Designing a minibinder against a mycobacterial kinase

The target is 4-diphosphocytidyl-2C-methyl-D-erythritol kinase from Mycobacteriaceae: MTLSAIVTVPASVMAADFTAPIAGEPALVRAVRAVRDVAAVTVVTPEGTADAATECLAAHGLSDVPVRTTPGLLGMGDGLLLHDVRYPLAPAELAARVAAGLADHDVVLPVLPMTDSVKSIAAEDIVLGNVDRSDLVTAQYPRGFSAAAARRVEADGLELIADPELRVGTVGGDANAFAVDLAHDRGLLEAIVSAG

The starting binder has 91 residues: MRRVRLTIFIYIDDDLYLFLYEFDLEELEEKIEEIEEKLEEFLREVAGVEEVILNGYLDEDGDLHVEVKLLEYDESSGNKVRVYPQVRDIS

Computed backbone of the complex, before any changes:
């Protein structure tokens, strides 16, 4: 059975940034391809960027992917993967691990230990001293929600995850599933894709 | 022996962090103190939260409840911080 997926374009991300190629494929296209093997994908973007998203998808053979300006179809089908255009290098196998976790959980989060992330090394260990963070993890994308959880995310937002009625699980994350400043980090992304 | 999973979801602006703990219920007081200290240390460092209070108690039905309180910060950090504990019996 096929899950639904939402690839979100946040309001803070400009059309020029999510449509600019990264080694031939824009961040939007990469994010859609990261989840489409396991889910029927819809892109959700603000009204002001919807035409740009639609044109970008069509230019890359993804014209069958709908673009919407509201997430009002959350909870359709057997569950939801939520992905974000700012995580363009997340591999498809990560989405597959997340999707598999929904067999036993209502919410599935891919996580990395803070000691292994670039953000942890640069932001926290150098400036403010050495804090043991071995029991702290950071959540990545895509994130998985059962059908019941997806309806509640749409209705109730972030507080849903803490609801004890919802079974939250984690799966191992991926080093390439990191948040990207699409306006400023394109050269870094090009280098990562070329090495890989 | 009742076992507990405590997950502390920490939203700092758009980022999500988790503290993940599993322990026997008899260890509750010791674990709450340990977790409170780690949570406070983290939030003080990355978000400027001055003090964190973590409380855990059993209600009249024997169900464990965990609550978090963040005290007002004297220095402006500018970050939006929300912390949600989830407790689950995993015996």
């Amino acid at each position: 059975m096929t899950l639904s997926a939402i690839v979100t374009v946040p309001a803070s991300v400009m059309a020029a940034d999510f449509t600019a190629p990264i080694a031939g494929e824009p961040a939007l296209v990469r994010a859609v391809r990261a989840v489409r093997d396991v889910a029927a994908v819809t892109v959700v973007t603000p009204e002001g960027t919807a035409d740009a998203a639609t044109e970008c998808l069509a230019a890359h053979g993804l014209s069958d992917v709908p673009v919407r300006t509201t997430p009002g179809l959350l909870g359709m089908g057997d569950g939801l993967l939520l992905h974000d255009v700012r995580y363009p290098l997340a591999p498809a196998e990560l989405a597959a691990r997340v999707a598999a976790g929904l067999a036993d959980h209502d919410v599935v989060l891919p996580v990395l230990p803070m000691t292994d992330s670039v953000k942890s090394i640069a932001a926290e260990d150098i400036v403010l001293g050495n804090v043991d963070r071995s029991d702290l993890v950071t959540a990545q994308y895509p994130r998985g929600f059962s059908a019941a959880a997806a309806r509640r995310v749409e209705a109730d937002g972030l507080e849903l995850i803490a609801d004890p009625e919802l079974r939250v699980g984690t799966v191992g994350g991926d080093a390439n599933a990191f948040a990207v400043d699409l306006a400023h980090d394109r050269g870094l992304l090009e280098a990562i894709v070329s090495a890989g | 022996m009742r076992r507990v999973r405590l997950t502390i979801f920490i939203y700092i602006d758009d980022d999500l962090y988790l503290f993940l703990y599993e322990f026997d219920l008899e260890e509750l007081e010791e674990k709450i103190e340990e977790i409170e200290e780690k949570l406070e240390e983290f939030l003080r460092e990355v978000a400027g939260v001055e003090e964190v209070i973590l409380n855990g108690y059993l209600d009249e039905d024997g169900d464990l409840h965990v609550e978090v309180k963040l005290l007002e910060y004297d220095e402006s950090s500018g970050n939006k911080v929300r912390v949600y504990p989830q407790v689950r019996d995993i015996s």

Binder strand 2 pairs with the target backbone at D135, V137 and A139. Binder strands 1 and 5 meet the target helix spanning L158 to A162, while binder helix 1 lies against V131 to L136. Residues numbered above 100 are the target's; the others are the binder's unless stated.

All structures and outcomes here come from computation, not from measured binding. Each round mutates the current lead, initially the starting design.

Problem: Round 1 makes V46Y in helix 1 and S77R in a loop. What do these larger side chains do?

Solution: Predicted binding is essentially unchanged, so the starting design stays. V46 only grazes L128, whereas Y46 rests on M114, but Y11 loses its packing with L158 and E41 with V131. Neither residue at 77 engages the target.

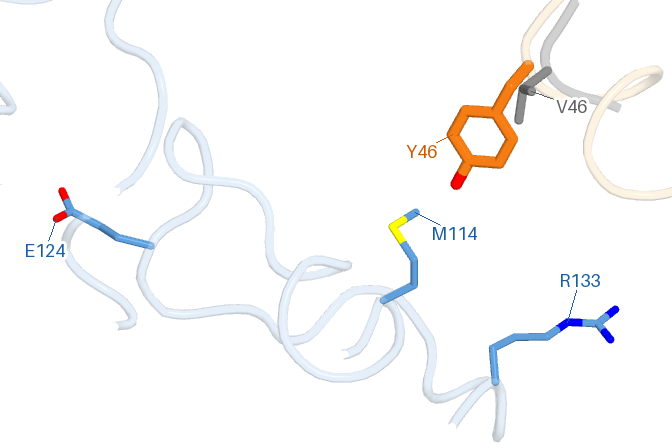
V46Y is shown with the old side chain gray, the new one orange, and target M114, E124 and R133 blue. Only one of the repeated predictions is pictured each time, with dashes for its possible hydrogen bonds; only those that persist from model to model count as bonds in the text.

Problem: How do E41I in helix 1 and Q86W in strand 5 fare?

Solution: Predicted binding is reduced. Position 41 still touches V131, while W86 trades a hydrogen bond to the I161 backbone for contact with P164, possibly a poor exchange.

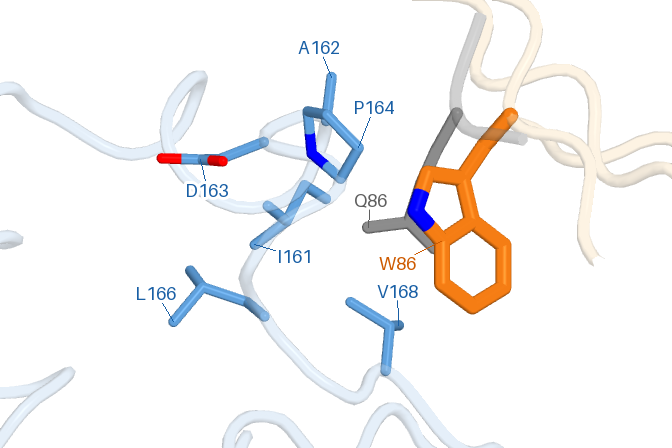
Q86W appears beside target I161, A162 and P164.

Problem: What follows from L16I in strand 2 and R88E in strand 5?

Solution: This is a poorer predicted binder. Isoleucine, which branches nearer the backbone, keeps A139 and R143 but touches L158 instead of I161. E88 loses arginine's faint contacts with P164 through R167. Either change could be responsible.

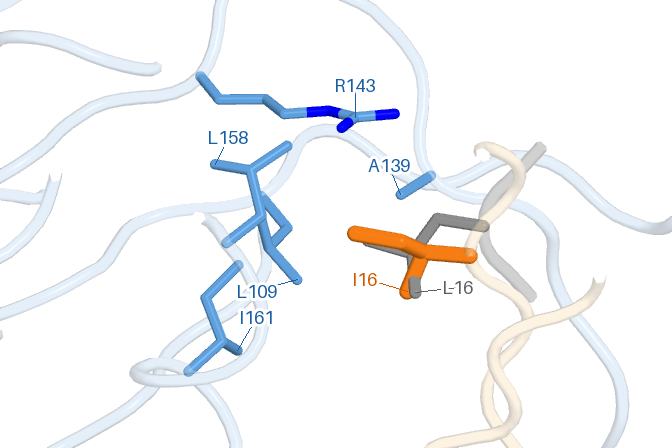
L16I is drawn with target A139, R143, L158 and I161.

Problem: Round 4 combines Y11F in strand 1 with S77R. What happens?

Solution: Predicted binding is improved, and both mutations enter the current lead. Without the hydroxyl, F11 gives up a hydrogen bond to the L158 backbone but lies against both L158 and E159. Q86 gains a hydrogen bond to the A162 backbone. R77 makes no lasting contact, so Y11F seems the likelier cause, though it is not tested alone.

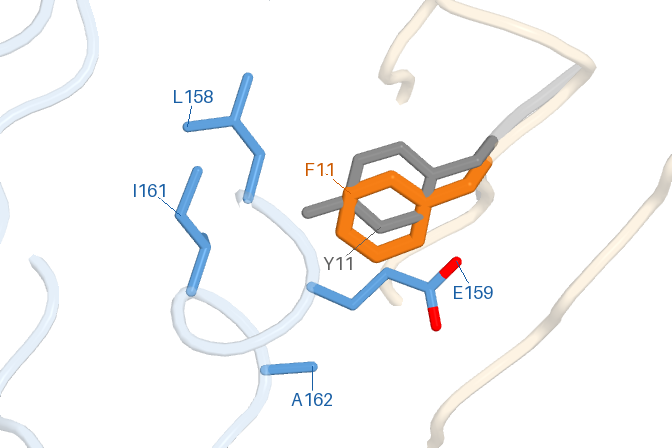
Y11F is shown beside target L158 and E159.

Problem: What comes of F11L with the strand 5 charge reversal R82E?

Solution: The pair is predicted to be damaging. The smaller L11 loses E159 and scarcely reaches L158. R82E removes a salt bridge to E159, and Y84 loses its hydrogen bond there too, suggesting a looser hold on the target helix.

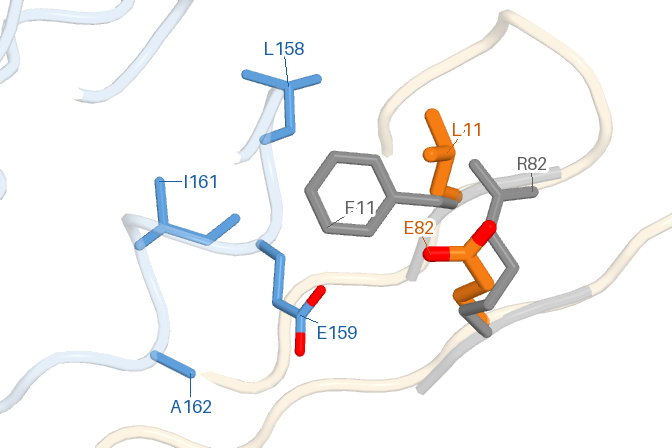
F11L and R82E appear with target L158 and E159.

Problem: How does the binder respond to F9W in strand 1 and L16K?

Solution: Predicted binding is greatly reduced, and no reliable complex emerges. In the current lead, F9 covers I161, A162 and V168, while L16 sits among L109, A139, R143 and I161. Extra bulk at 9 or a positive charge near R143 could disrupt this largely nonpolar patch.

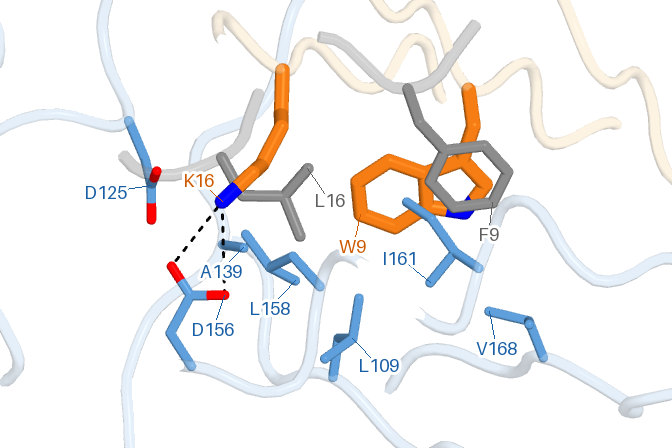
L16K and F9W are drawn with target L109, A139, I161 and V168.

Problem: Round 7 introduces Y21I in strand 2 and Y84E in strand 5. What does replacing these tyrosines do?

Solution: The mutations are predicted to be tolerated, but are not kept. Position 21 loses its hydrogen bond to D135, and position 84 loses E159 while retaining A162. F42 gains M114. Neither tyrosine appears essential.

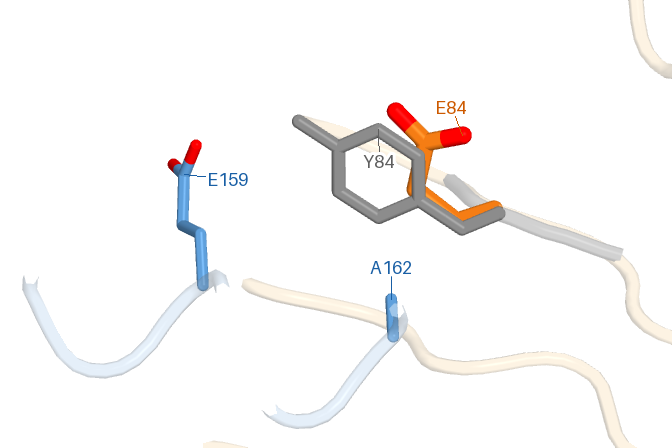
Y84E is shown near target E159 and A162.

Problem: What about F9M together with D15E in strand 2?

Solution: Predicted binding is reduced. Flexible methionine keeps I161 but loses A162 and V168, suggesting that the ring covers this surface better. E15 merely brushes target Y87, while D15 has no stable contact.

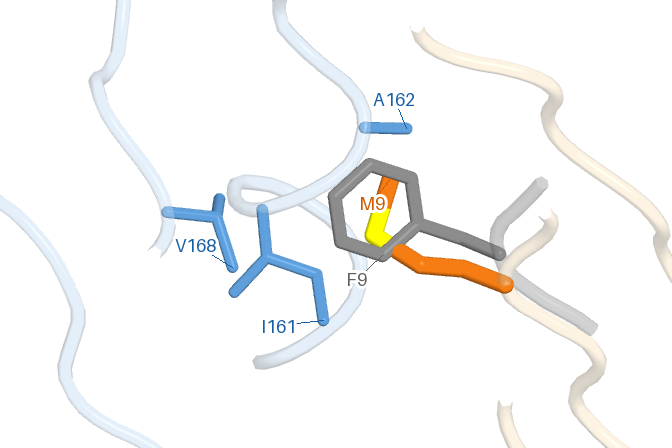
F9M appears with target I161, A162 and V168.

Problem: L20T in strand 2 and F42Y in helix 1 each add a hydroxyl. With what result?

Solution: The variant is a poorer predicted binder. T20 loses leucine's packing against V137 and its backbone hydrogen bond with D135, so the strand pairing may fray. Y42 keeps L136 and adds R133.

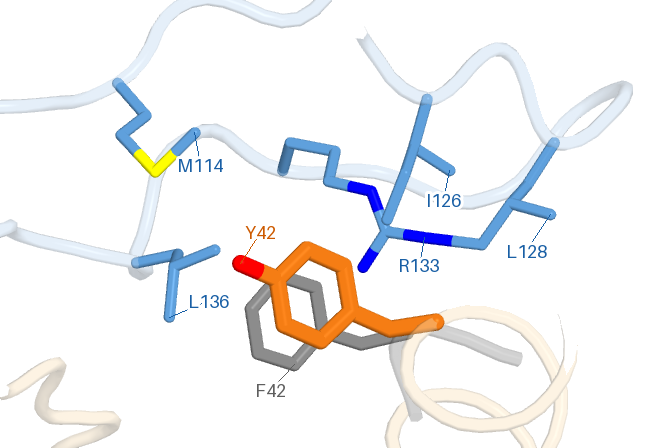
F42Y is drawn among target M114, R133 and L136.

Problem: Round 10 changes neighbours in strand 2, L16R and Y17F. What is the effect?

Solution: The pair is predicted to be severely damaging. No dependable bound arrangement is found, so the new contacts are unknown. Y17 normally lies on M114 and T138. Arginine, like lysine, may be ill suited to leucine's place beside R143.

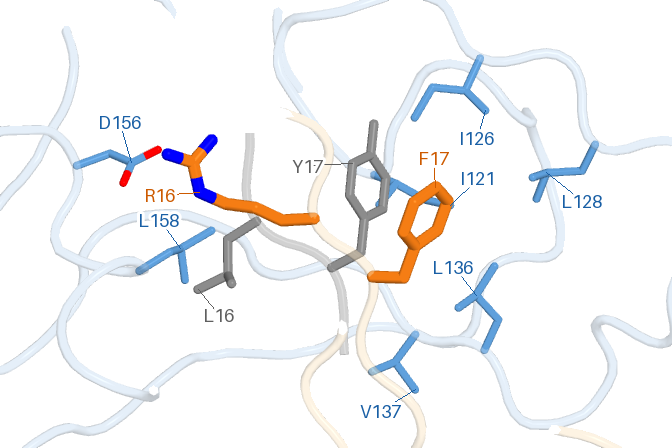
L16R and Y17F appear with target I121, L136, V137 and L158.

Problem: What if Y21I returns, this time with E41N?

Solution: This is a better predicted binder, and both mutations join the current lead. I21 touches D135 without tyrosine's hydrogen bond, and position 41 shifts from grazing R133 to grazing V131. Nearby, K38 gains packing and a salt bridge with D132, plus a hydrogen bond to S134. The benefit may be indirect, and neither mutation can take sole credit.

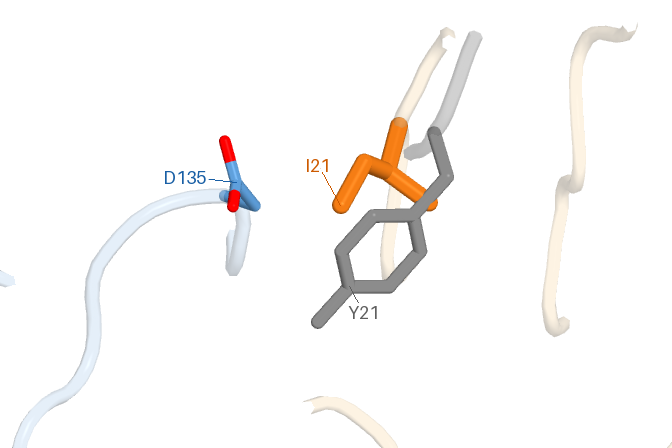
Y21I is shown beside target D135.

Problem: How does F11L fare when paired with F42H?

Solution: Predicted binding is sharply reduced. L11 keeps L158 and exchanges E159 for I161, while the more polar H42 keeps L136 but loses M114. F9, L16 and L20 also shed contacts, suggesting widespread loosening.

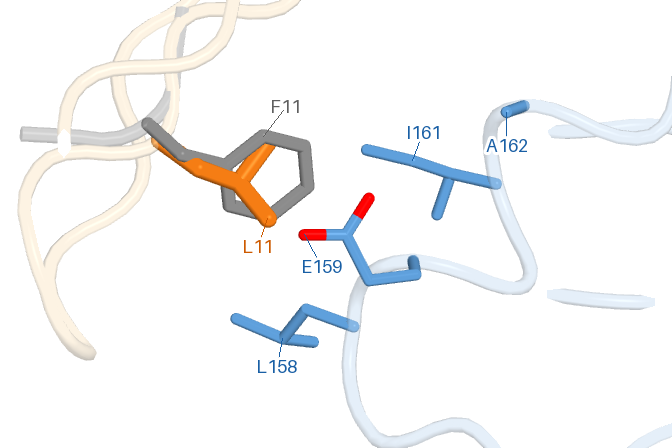
F11L is drawn with target L158, E159 and I161.

Problem: Round 13 restores two tyrosines through F11Y and I21Y. What follows?

Solution: The reversal is predicted to be damaging. Hydrogen bonds to the L158 backbone and D135 return, but position 11 loses its packing with E159, and K38 with D132. Exposed hydrogen bonds may gain little because water competes for them.

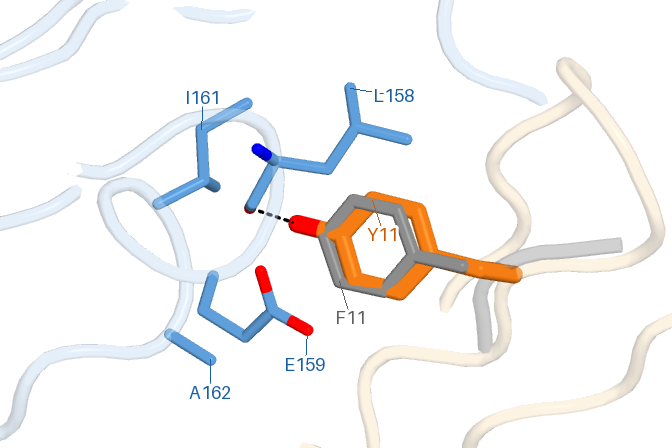
F11Y appears near target L158 and E159.

Problem: What do Y17F and L18W do in the middle of strand 2?

Solution: They give a much poorer predicted binder. F17 adds I121, and W18 reaches beyond L109 and V137 to V111, A139 and T170. However, L16 loses L109 and R143, and F9 loses V168. The bulky tryptophan may make its contacts at its neighbours' expense.

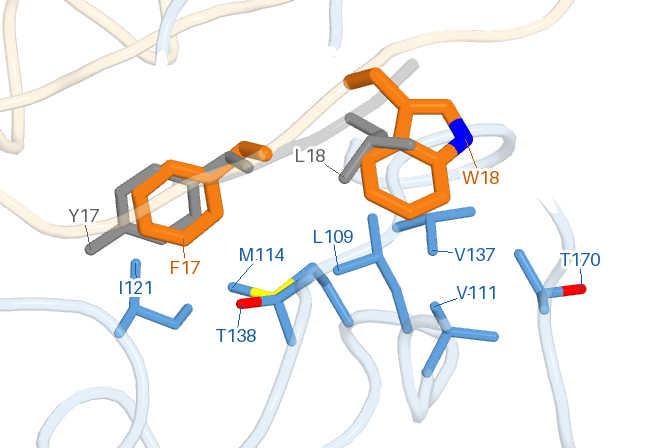
L18W and Y17F are shown with target L109, M114, I121, V137 and T170.

Problem: What happens when two strand 2 leucines change through L18I and L20N?

Solution: Predicted binding is reduced. Both positions keep their backbone hydrogen bonds, but I18 loses L109 and polar N20 loses V137. L16 also slips from L109 and R143. Strand pairing seems to need support from side-chain packing.

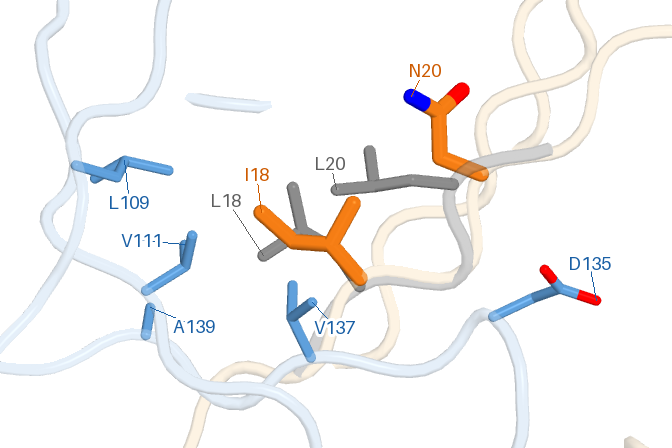
L18I and L20N appear with target L109, D135 and V137.

Problem: Round 16 combines L20F and R82Q. How does it compare?

Solution: It is a poorer predicted binder. F20 keeps leucine's contacts and adds T170, but neutral Q82 cannot form the salt bridge with E159, and Y84 loses its hydrogen bond there. This echoes round 5, though neither round isolates position 82.

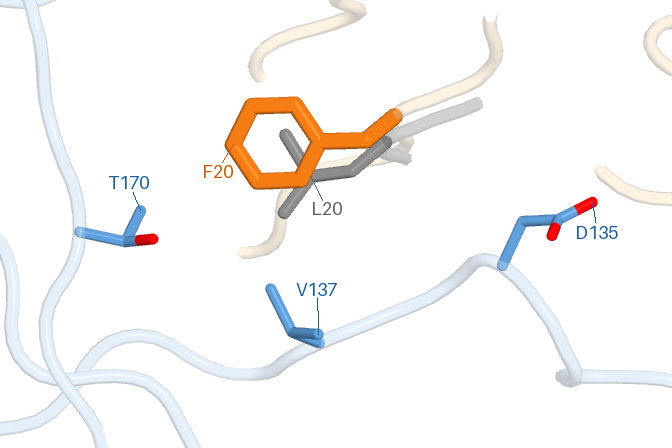
L20F is drawn beside target D135, V137 and T170.

Problem: What is the outcome of L16Q with F42V?

Solution: Predicted binding is greatly reduced. Q16 keeps the backbone pairing, hydrogen bonds to R143 and touches L158, but gives up leucine's packing with L109, A139, R143 and I161. The smaller V42 retains L136 and loses M114. Lost nonpolar contact is a plausible cause.

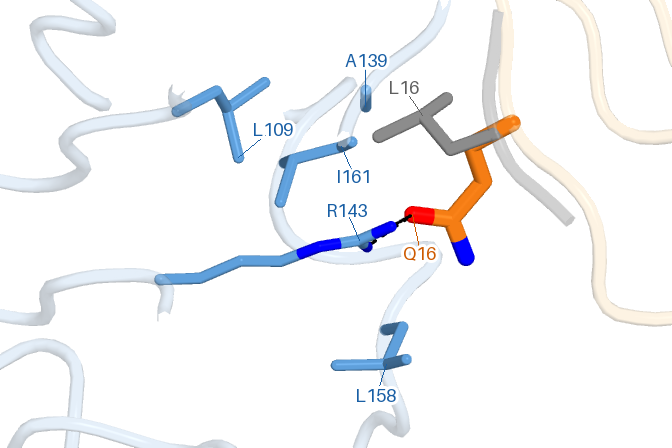
L16Q is shown among target L109, A139, R143, L158 and I161.

The best predicted binder overall carries Y11F, Y21I, E41N and S77R: MRRVRLTIFIFIDDDLYLFLIEFDLEELEEKIEEIEEKLENFLREVAGVEEVILNGYLDEDGDLHVEVKLLEYDESRGNKVRVYPQVRDIS

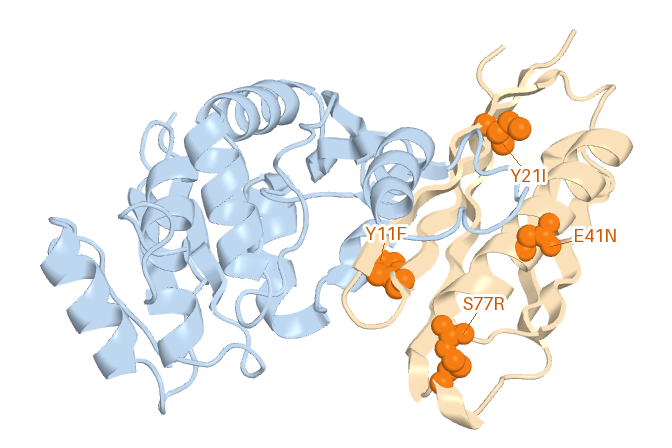
The final complex shows the target in pale blue and the binder in pale orange, with mutated side chains as orange spheres.

The predictions favor a binder strand paired with target D135 to A139, with leucines at 16, 18 and 20 covering the nonpolar surface around L109, V137 and I161. They favor phenylalanines at 9 and 11 against the target helix, and at 42 against M114 and L136. Around this core, positive side chains suit the target's acids: K38 meets D132 and D135, and R82 meets E159. Q86 supplies a hydrogen bond to the target backbone, while I21 and N41 are favored together.

Because mutations come in pairs, these preferences remain inferences. The predictions argue most strongly against charged or polar residues at 16, and also discourage tryptophan at 9 or 18, smaller replacements for the phenylalanines, and polar residues at 20. An added contact or hydrogen bond is not expected to help if it disturbs the surrounding packing.